Nanobody variants against a VOC family protein

The target was a VOC family protein from Bacteroidota.

Target sequence: MKINYIACIMLVLTFSTVQAQDNYEKLTISIGVVVSDLETSLDFYTNIMGMEETGELDLDGSFGKVSGLTGGKPLLVKILKLKNSPDATELKLVSFGNEKTDMDNHIQDQNGMQYTTFFINSTENIIKRIRENNIKFLGDTPIQLPDGRNFILIQDPDGVFIEIIGH

Starting nanobody, numbered sequentially like the target: EVQLVESGGGQVETGGSLRLSCQASGSPFSLYAMAWFRQRPGKEREFVATILNNSGKTTYGSSVKGRFTISRDNAKSTVYLQMNSLKPEDTAVYYCYARDWFGDSWGQGTQVTVSS

Predicted structure:
């Protein structure tokens, strides 16, 4: 009788680990960001946020139409990663020459994807870069979280909210 | 998925020249931005040159600008790296790289050795 209960417990554990592997090809996503000025946003995400530029593409209007991405406009894309690794989170920066819109004041001002969160080991150096570049800290940030990490909120050049959390 | 095969590596004296080739197969070549990277002994892999899919715009790493030229022949599905005025510091494994909208692919690399 005791042997049957041990076999059932081990079987449940093995099934749980196998099923957790099947849902997604990659455990990361690629995020497209349409920006008003490609060079300005590239500077922000590399020199302020510390991302690496890992690639660039230009694609004609046929790709944009067939894919449904642009309806026929050509694409010029800068590709950024948190680091140059196959499993790192990726941003694609794309510009179509659209005018800069008024920046939102808070994340509730529009529906949709409003912010991204960057988890970093230490905030000391990024705080210095933000200050040196006259980028506005939002709210009362930097503030300290209960676990001792700092929480920082800023906006990118087009007003996209960026959370930065780290020690 | 695109497959990439490099050729043209070898040994050359300081001041010499080599031309690397990378043959692509298995996917439409015009969808790919093509690049060369290298890994010098004891160093991380570093960017050398890229050539874009549509415009053919080229960009070079600062250490190779003026000495290396990237080009592509879309009819042959081939990207080239012409390396002139070679220095011992150019000794590395050179990798062909292809990027499209969906992901990237790497060649296996070809060794370039520049003797003093």
């Amino acid at each position: 009788m005791k042997i049957n209960y041990i076999a059932c417990i081990m079987l449940v554990l093995t099934f749980s680990t196998v099923q957790a592997q099947d849902n997604y090809e990659k455990l990361t996503i690629s995020i497209g960001v349409v920006v008003s000025d490609l060079e300005t946003s590239l500077d922000f995400y590399t020199n302020i946020m510390g991302m690496e530029e890992t690639g660039e593409l230009d694609l004609d209007g046929s790709f944009g139409k067939v894919s449904g991405l642009t309806g026929g406009k050509p694409l010029l894309v800068k590709i950024l990663k948190l680091k140059n690794s196959p499993d790192a989170t990726e941003l694609k920066l794309v510009s179509f020459g659209n005018e800069k819109t008024d920046m939102d004041n808070h994340i509730q001002d529009q529906n949709g994807m409003q912010y991204t969160t960057f988890f970093i080991n230490s905030t000391e150096n990024i705080i210095k870069r933000i200050r040196e570049n006259n980028i506005k800290f939002l709210g009362d940030t930097p503030i300290q979280l209960p676990d001792g990490r700092n929480f920082i909120l800023i906006q990118d050049p087009d007003g996209v909210f960026i959370e930065i959390i780290g020690h | 998925e695109v497959q990439l095969v490099e050729s043209g590596g070898g040994q050359v004296e300081t001041g010499g020249s080599l031309r690397l080739s990378c043959q692509a197969s298995g996917s439409p070549f015009s969808l790919y931005a093509m690049a060369w990277f290298r890994q010098r002994p004891g160093k991380e892999r570093e960017f050398v040159a890229t050539i874009l899919n549509n415009s053919g715009k080229t960009t070079y790493g600062s250490s190779v600008k003026g000495r290396f030229t990237i080009s592509r022949d879309n009819a042959k599905s081939t990207v080239y790296l012409q390396m002139n005025s070679l220095k011992p510091e150019d000794t590395a494994v050179y990798y062909c790289y292809a990027r499209d909208w969906f992901g990237d692919s790497w060649g296996q690399g070809t060794q370039v050795t520049v003797s003093s």

All structures and binding outcomes here were computed, and no affinity measurement backs them.

The first variant changed binder serine 55 to threonine and aspartate 100 to serine, and the pair was predicted to be harmless. In CDR2, Thr55 kept the hydroxyl and both hydrogen bonds to target Asp58. In CDR3, position 100 only grazed target Leu57 either way. The starting design remained the running best.

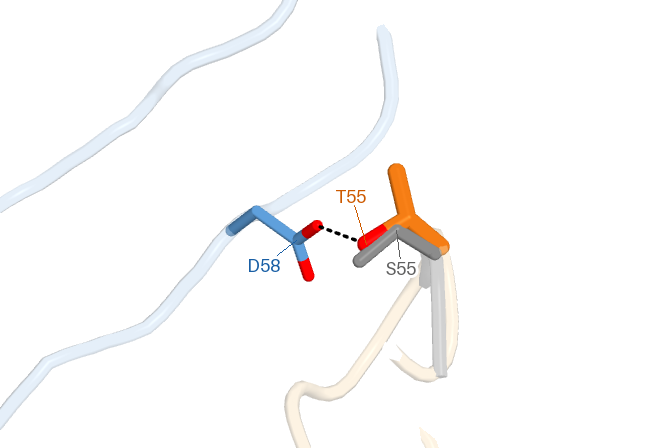
Binder serine 55 to threonine beside target Asp58, with the old side chain gray, the new one orange and target residues blue. Throughout, dashed lines are the polar contacts of just the one model drawn; the text follows the consensus of the predictions, so the two can differ.

Swapping binder serine 55 to proline and tyrosine 97 to phenylalanine was predicted to impair binding severely. No reliable pose emerged. Proline lacks both a hydroxyl and a backbone NH, so it may have broken the bonds to target Asp58. Tyr97, in CDR3, had only brushed target Thr54.

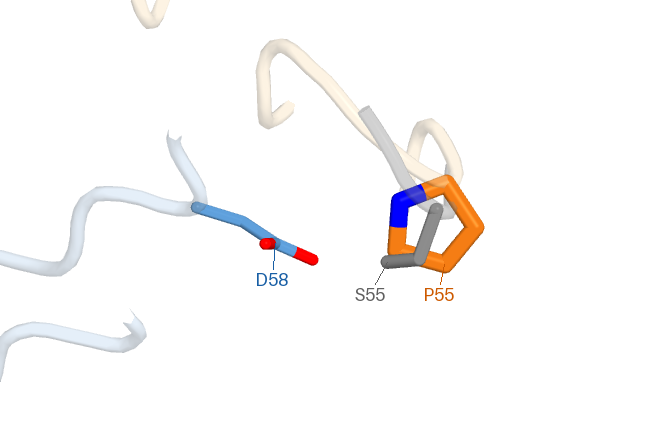
Binder serine 55 to proline, with target Asp58.

With binder leucine 52 to isoleucine and tryptophan 101 to serine, predicted affinity was lower. Trp101, in CDR3, had lain against target Leu59, Phe63, Leu69, Leu75, Val77 and Lys92, whereas serine scarcely reached target Leu57. The pose changed, and CDR2 position 52 moved from target Glu56 and Asp58 to the stretch from Glu53 to Glu56. Losing the large hydrophobic ring was the likelier cause.

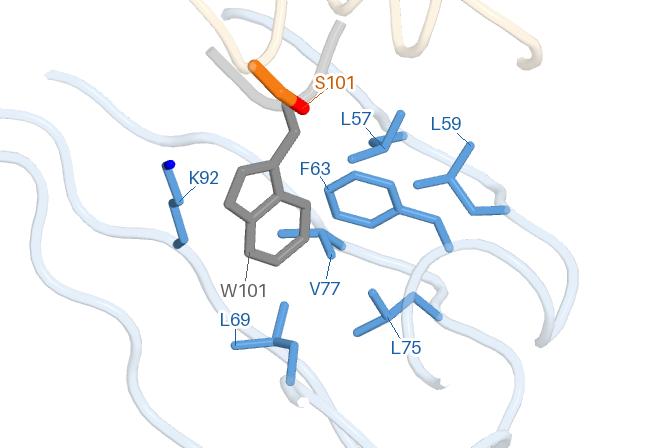
Binder tryptophan 101 to serine, with target Leu57, Leu59, Phe63, Leu69, Leu75, Val77 and Lys92.

Changing binder leucine 52 to tyrosine and aspartate 100 to valine was predicted to be very harmful. Leu52 had rested on target Glu56 and Asp58, while Asp100 had made little contact. The variant could not be placed with confidence, leaving the cause unclear.

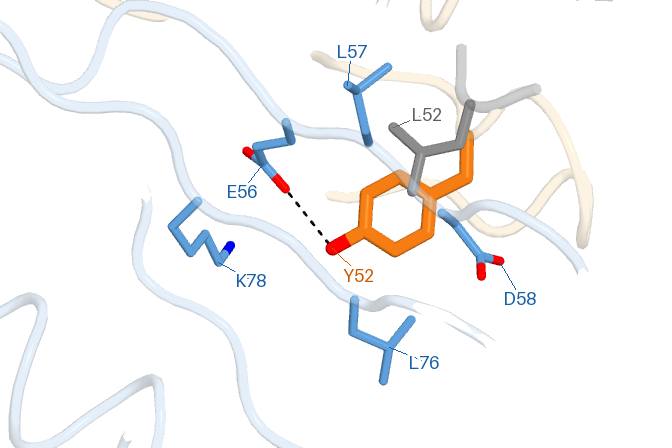
Binder leucine 52 to tyrosine, with target Glu56, Leu57, Asp58, Leu76 and Lys78.

Binder alanine 33 to glutamine, in CDR1, together with leucine 52 to phenylalanine was predicted to boost binding, and this variant became the running best. Ala33 had touched target Leu57; Gln33 instead hydrogen-bonded to the backbone of target Thr54 and Glu56. Phe52 lay along the target strand from Glu53 to Glu56, where Gly55, having no side chain, plausibly left room for a flat ring. The pose shifted, costing binder Asn53 and Asn54 their backbone-mediated bonds to target Asp58 but bringing framework Phe37 and Phe47 against target Pro86 and Asn84, respectively. Neither swap could be credited alone.

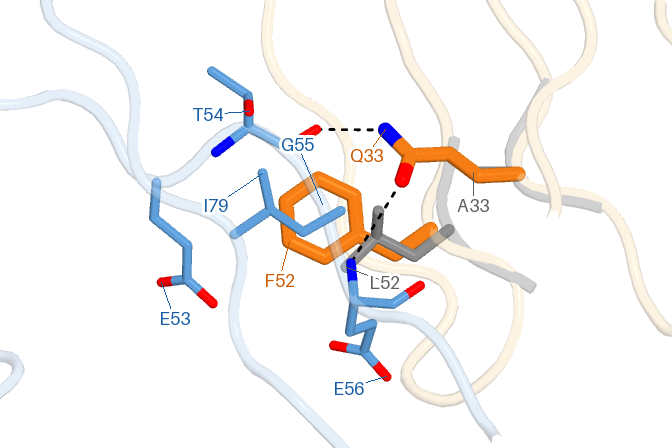
Binder leucine 52 to phenylalanine and alanine 33 to glutamine, the earlier binder overlaid on the variant's pose, with target Glu53 to Glu56 and Ile79.

Predicted affinity was much lower after two CDR2 swaps, binder asparagine 53 to aspartate and lysine 57 to glycine. Lys57 had formed a salt bridge with target Glu53, and Asn53 had skimmed target Glu56 and Asp58. Neither replacement held a lasting contact, and binder Gln33 and Ser55 lost bonds to target Glu56. Removing a positive charge and adding a negative one probably suited this acidic strand poorly.

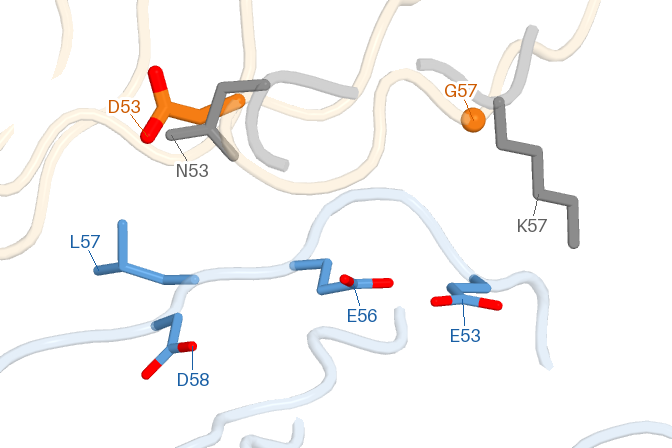
Binder asparagine 53 to aspartate and lysine 57 to glycine, with target Glu53, Glu56, Leu57 and Asp58.

The variant carrying binder phenylalanine 52 to serine and asparagine 54 to glutamate was predicted to diminish binding sharply. Of the stretch the ring had covered, serine touched only target Glu56. In CDR2, Asn54 had hydrogen-bonded to target Asp58, but glutamate merely sat against it, acid beside acid. Lost packing and repulsion may both have mattered.

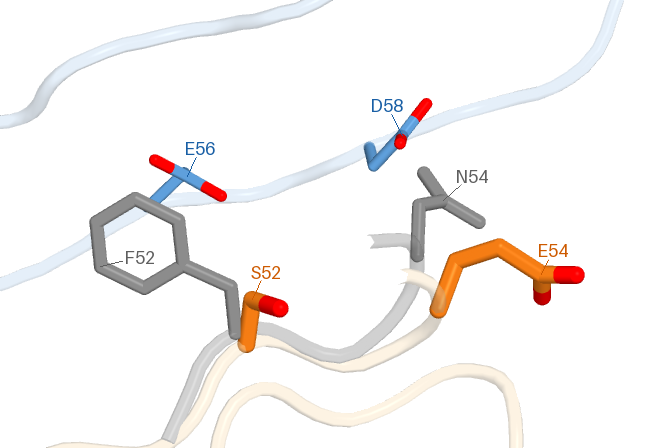
Binder phenylalanine 52 to serine and asparagine 54 to glutamate, the earlier binder overlaid on the variant's pose, with target Glu56 and Asp58.

Changing binder phenylalanine 52 to asparagine and asparagine 54 to histidine was predicted to impair binding greatly. Without a dependable pose, the new contacts were unknown, though a small polar residue had again replaced the ring covering the target strand.

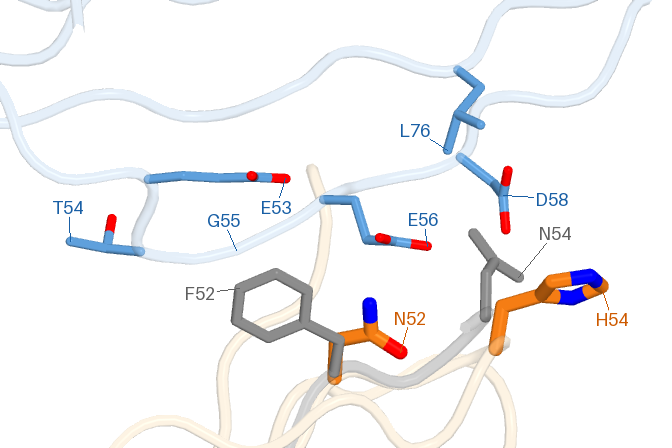
Binder phenylalanine 52 to asparagine and asparagine 54 to histidine, overlaid on the earlier pose, with target Glu53 to Glu56, Asp58 and Leu76.

Binder asparagine 54 to lysine with tryptophan 101 to lysine was predicted to be harmful. Lys54 gained a salt bridge to target Asp58, which looked favorable. Lys101, however, touched target Leu59 and Phe63 in place of the tryptophan's broad hydrophobic patch, and brought its charge near target Lys92. That loss may have outweighed the new bridge.

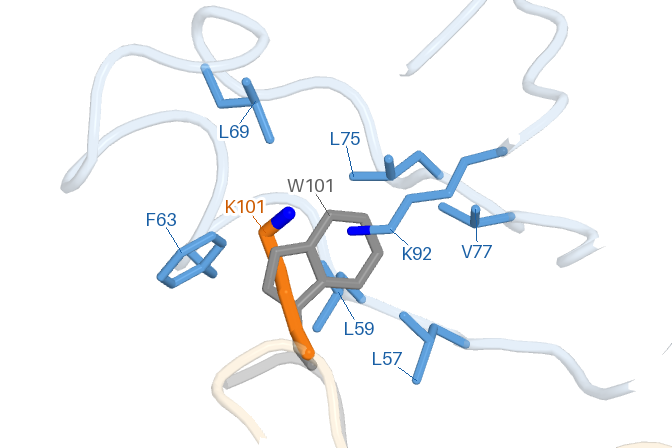
Binder tryptophan 101 to lysine, with target Leu57, Leu59, Phe63, Leu69, Leu75, Val77 and Lys92.

Predicted affinity was higher with binder leucine 31 to arginine, in CDR1, and tyrosine 97 to tryptophan, and both were carried into the running best. Leu31 had held no consistent contact, and Arg31 only grazed target Asp58. Position 97 brushed target Pro86 before and after, while binder Gln33 lost its bond to target Glu56. These contacts did not explain the gain.

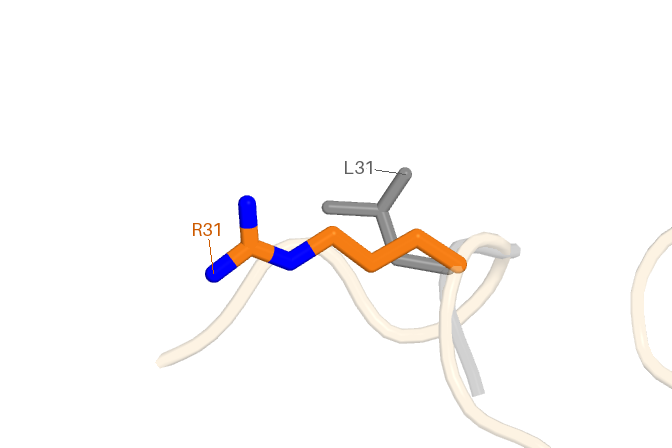
Binder leucine 31 to arginine, with no target residue near enough to be drawn.

Swapping binder asparagine 54 to serine and tryptophan 101 to methionine was predicted to diminish binding substantially. Ser54 still hydrogen-bonded to target Asp58 but lost the backbone bond to target Glu56 and the contact with Leu76. Met101 kept target Leu57, Leu59 and Val77 but no longer reached Asp58, Leu69 or Leu75, suggesting that a hydrophobic side chain also needed breadth here.

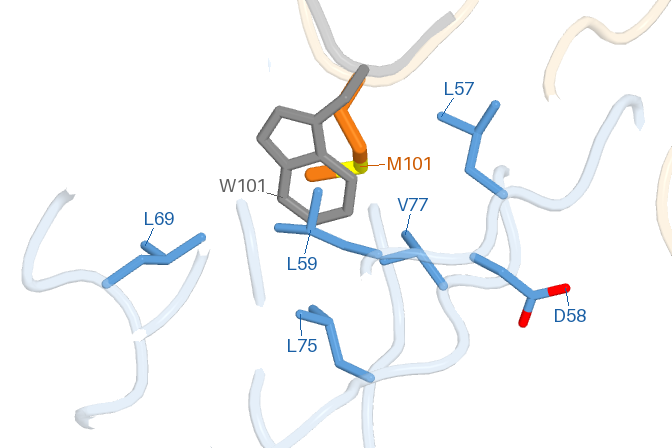
Binder tryptophan 101 to methionine, with target Leu57, Asp58, Leu59, Leu69, Leu75 and Val77.

Three CDR2 swaps, binder asparagine 53 to threonine, asparagine 54 to arginine and threonine 58 to isoleucine, were together predicted to improve binding, and gave the new running best. Position 53 traded a hydrogen bond with target Asp58 for one with the backbone of target Glu56. Arg54 kept its predecessor's contacts with target Glu56 and Leu76 and turned the hydrogen bond with Asp58 into a salt bridge. Binder position 58 stayed out of regular contact. Charge pairing was a plausible contributor, though no swap was isolated.

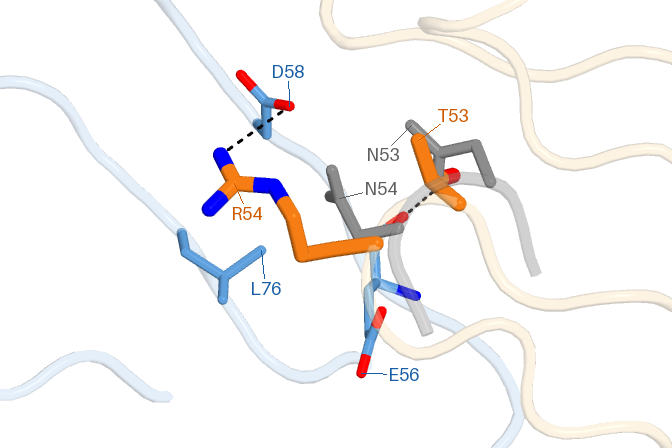
Binder asparagine 54 to arginine and asparagine 53 to threonine, with target Glu56, Asp58 and Leu76.

Binder arginine 54 to lysine plus tryptophan 101 to methionine was predicted to impair binding. Lysine preserved the salt bridge to target Asp58 and the backbone bond to target Glu56, whereas Met101 retained only target Leu59. The missing tryptophan was therefore the stronger suspect.

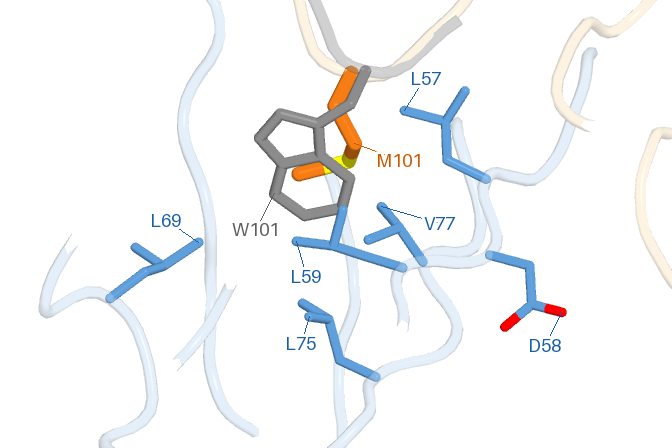
Binder tryptophan 101 to methionine, with target Leu57, Asp58, Leu59, Leu69, Leu75 and Val77.

With binder threonine 53 to arginine and tryptophan 101 to aspartate, predicted affinity was far lower. Arg53 bonded to the backbone of target Asp58 rather than Glu56, forming no salt bridge. Asp101 also bonded to that backbone, but of the hydrophobic patch it touched only target Leu59. A small charged group was probably a poor substitute on so nonpolar a surface.

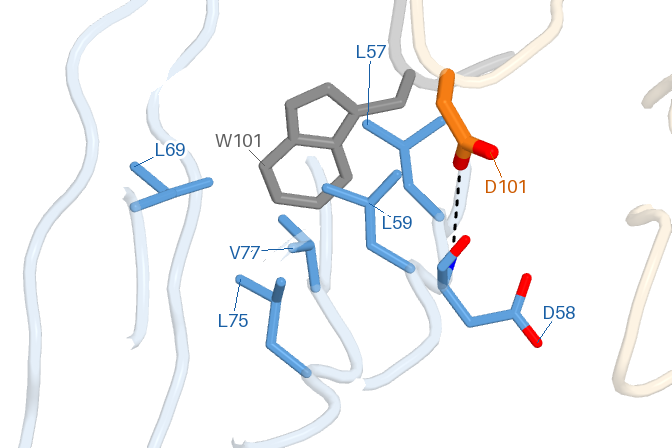
Binder tryptophan 101 to aspartate, with target Leu57, Asp58, Leu59, Leu69, Leu75 and Val77.

Changing binder arginine 31 to leucine and arginine 99 to glutamine was predicted to be highly harmful. In the running best, Arg31 now formed a salt bridge with target Asp60, while Arg99, in CDR3, bridged to target Glu90 and leaned on Leu57. Leu31 hardly reached the target, and Gln99 made hydrogen bonds to target Lys81 and Glu90. The pose moved, and binder residues 52 to 54 lost contacts with target Glu56. The two charges may have helped hold the nanobody in register.

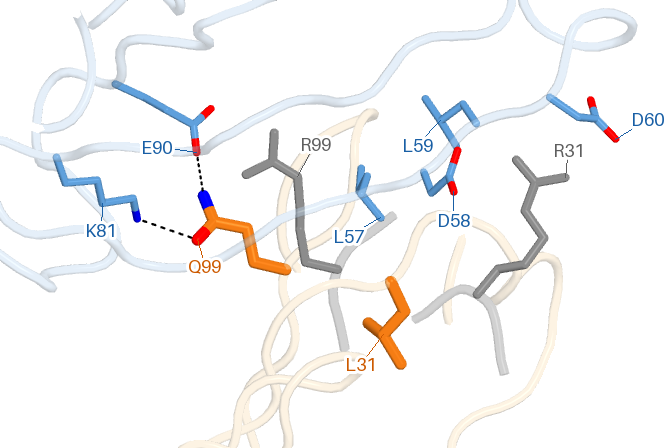
Binder arginine 99 to glutamine and arginine 31 to leucine, with target Leu57 to Asp60, Lys81 and Glu90.

Binder arginine 31 to phenylalanine with aspartate 100 to tyrosine was predicted to diminish binding markedly. Phe31 gave up the salt bridge to target Asp60 and found no stable partner, while Tyr100, like the aspartate, only skimmed target Leu57. Binder Tyr32 gained contacts, but Phe52 slipped off target Glu53 and Thr54. The lost bridge may have contributed, although the added bulk at position 100 could not be excluded.

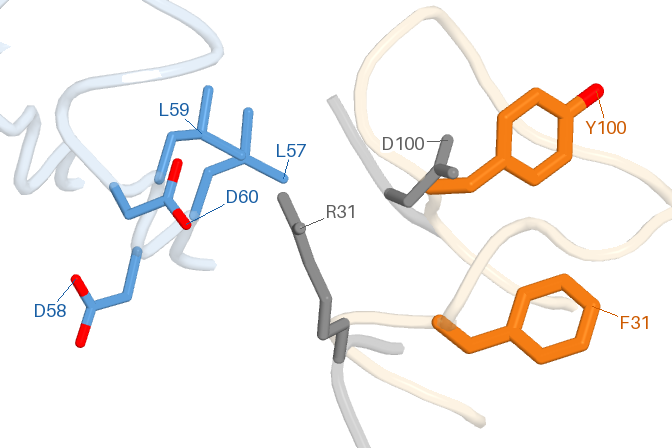
Binder arginine 31 to phenylalanine and aspartate 100 to tyrosine, with target Leu57 to Asp60.

The best design overall was the variant that introduced binder Thr53, Arg54 and Ile58, on top of Arg31, Gln33, Phe52 and Trp97. Its interface was modelled with confidence, and its predicted affinity was much higher than that of the starting design.

Final sequence: EVQLVESGGGQVETGGSLRLSCQASGSPFSRYQMAWFRQRPGKEREFVATIFTRSGKITYGSSVKGRFTISRDNAKSTVYLQMNSLKPEDTAVYYCWARDWFGDSWGQGTQVTVSS

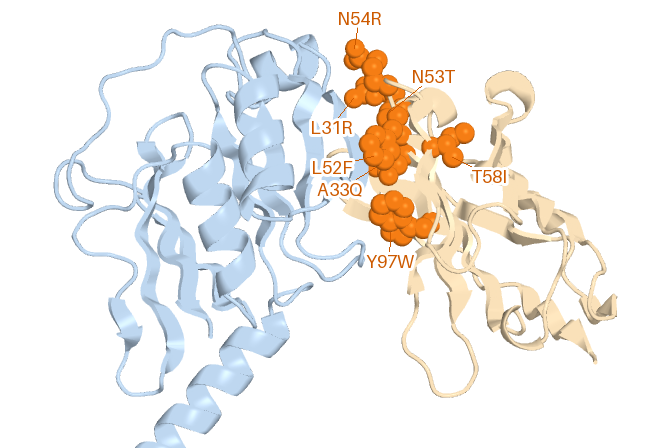
The whole final complex, with the target pale blue, the binder pale orange and side chains that differ from the start as orange spheres.

The predictions favored a broad aromatic side chain at binder position 101, covering target Leu57, Leu59, Leu69, Leu75 and Val77, with binder Phe102 alongside on target Phe63. They also favored phenylalanine at binder position 52 lying along the target strand, flanked by hydrogen bonds from binder Gln33, Thr53 and Ser55. Positive charges suited the target's acids: binder Arg31 paired with Asp60, Arg54 with Asp58, Lys57 with Glu53 and Arg99 with Glu90. Since swaps always came in combination, these individual roles remained inferences. The changes to avoid, by the same predictions, were replacing binder Trp101 with smaller or charged residues, putting small polar residues at 52 or proline at 55, adding acids at 53 or 54, and removing the positive charges that faced the target's acidic side chains.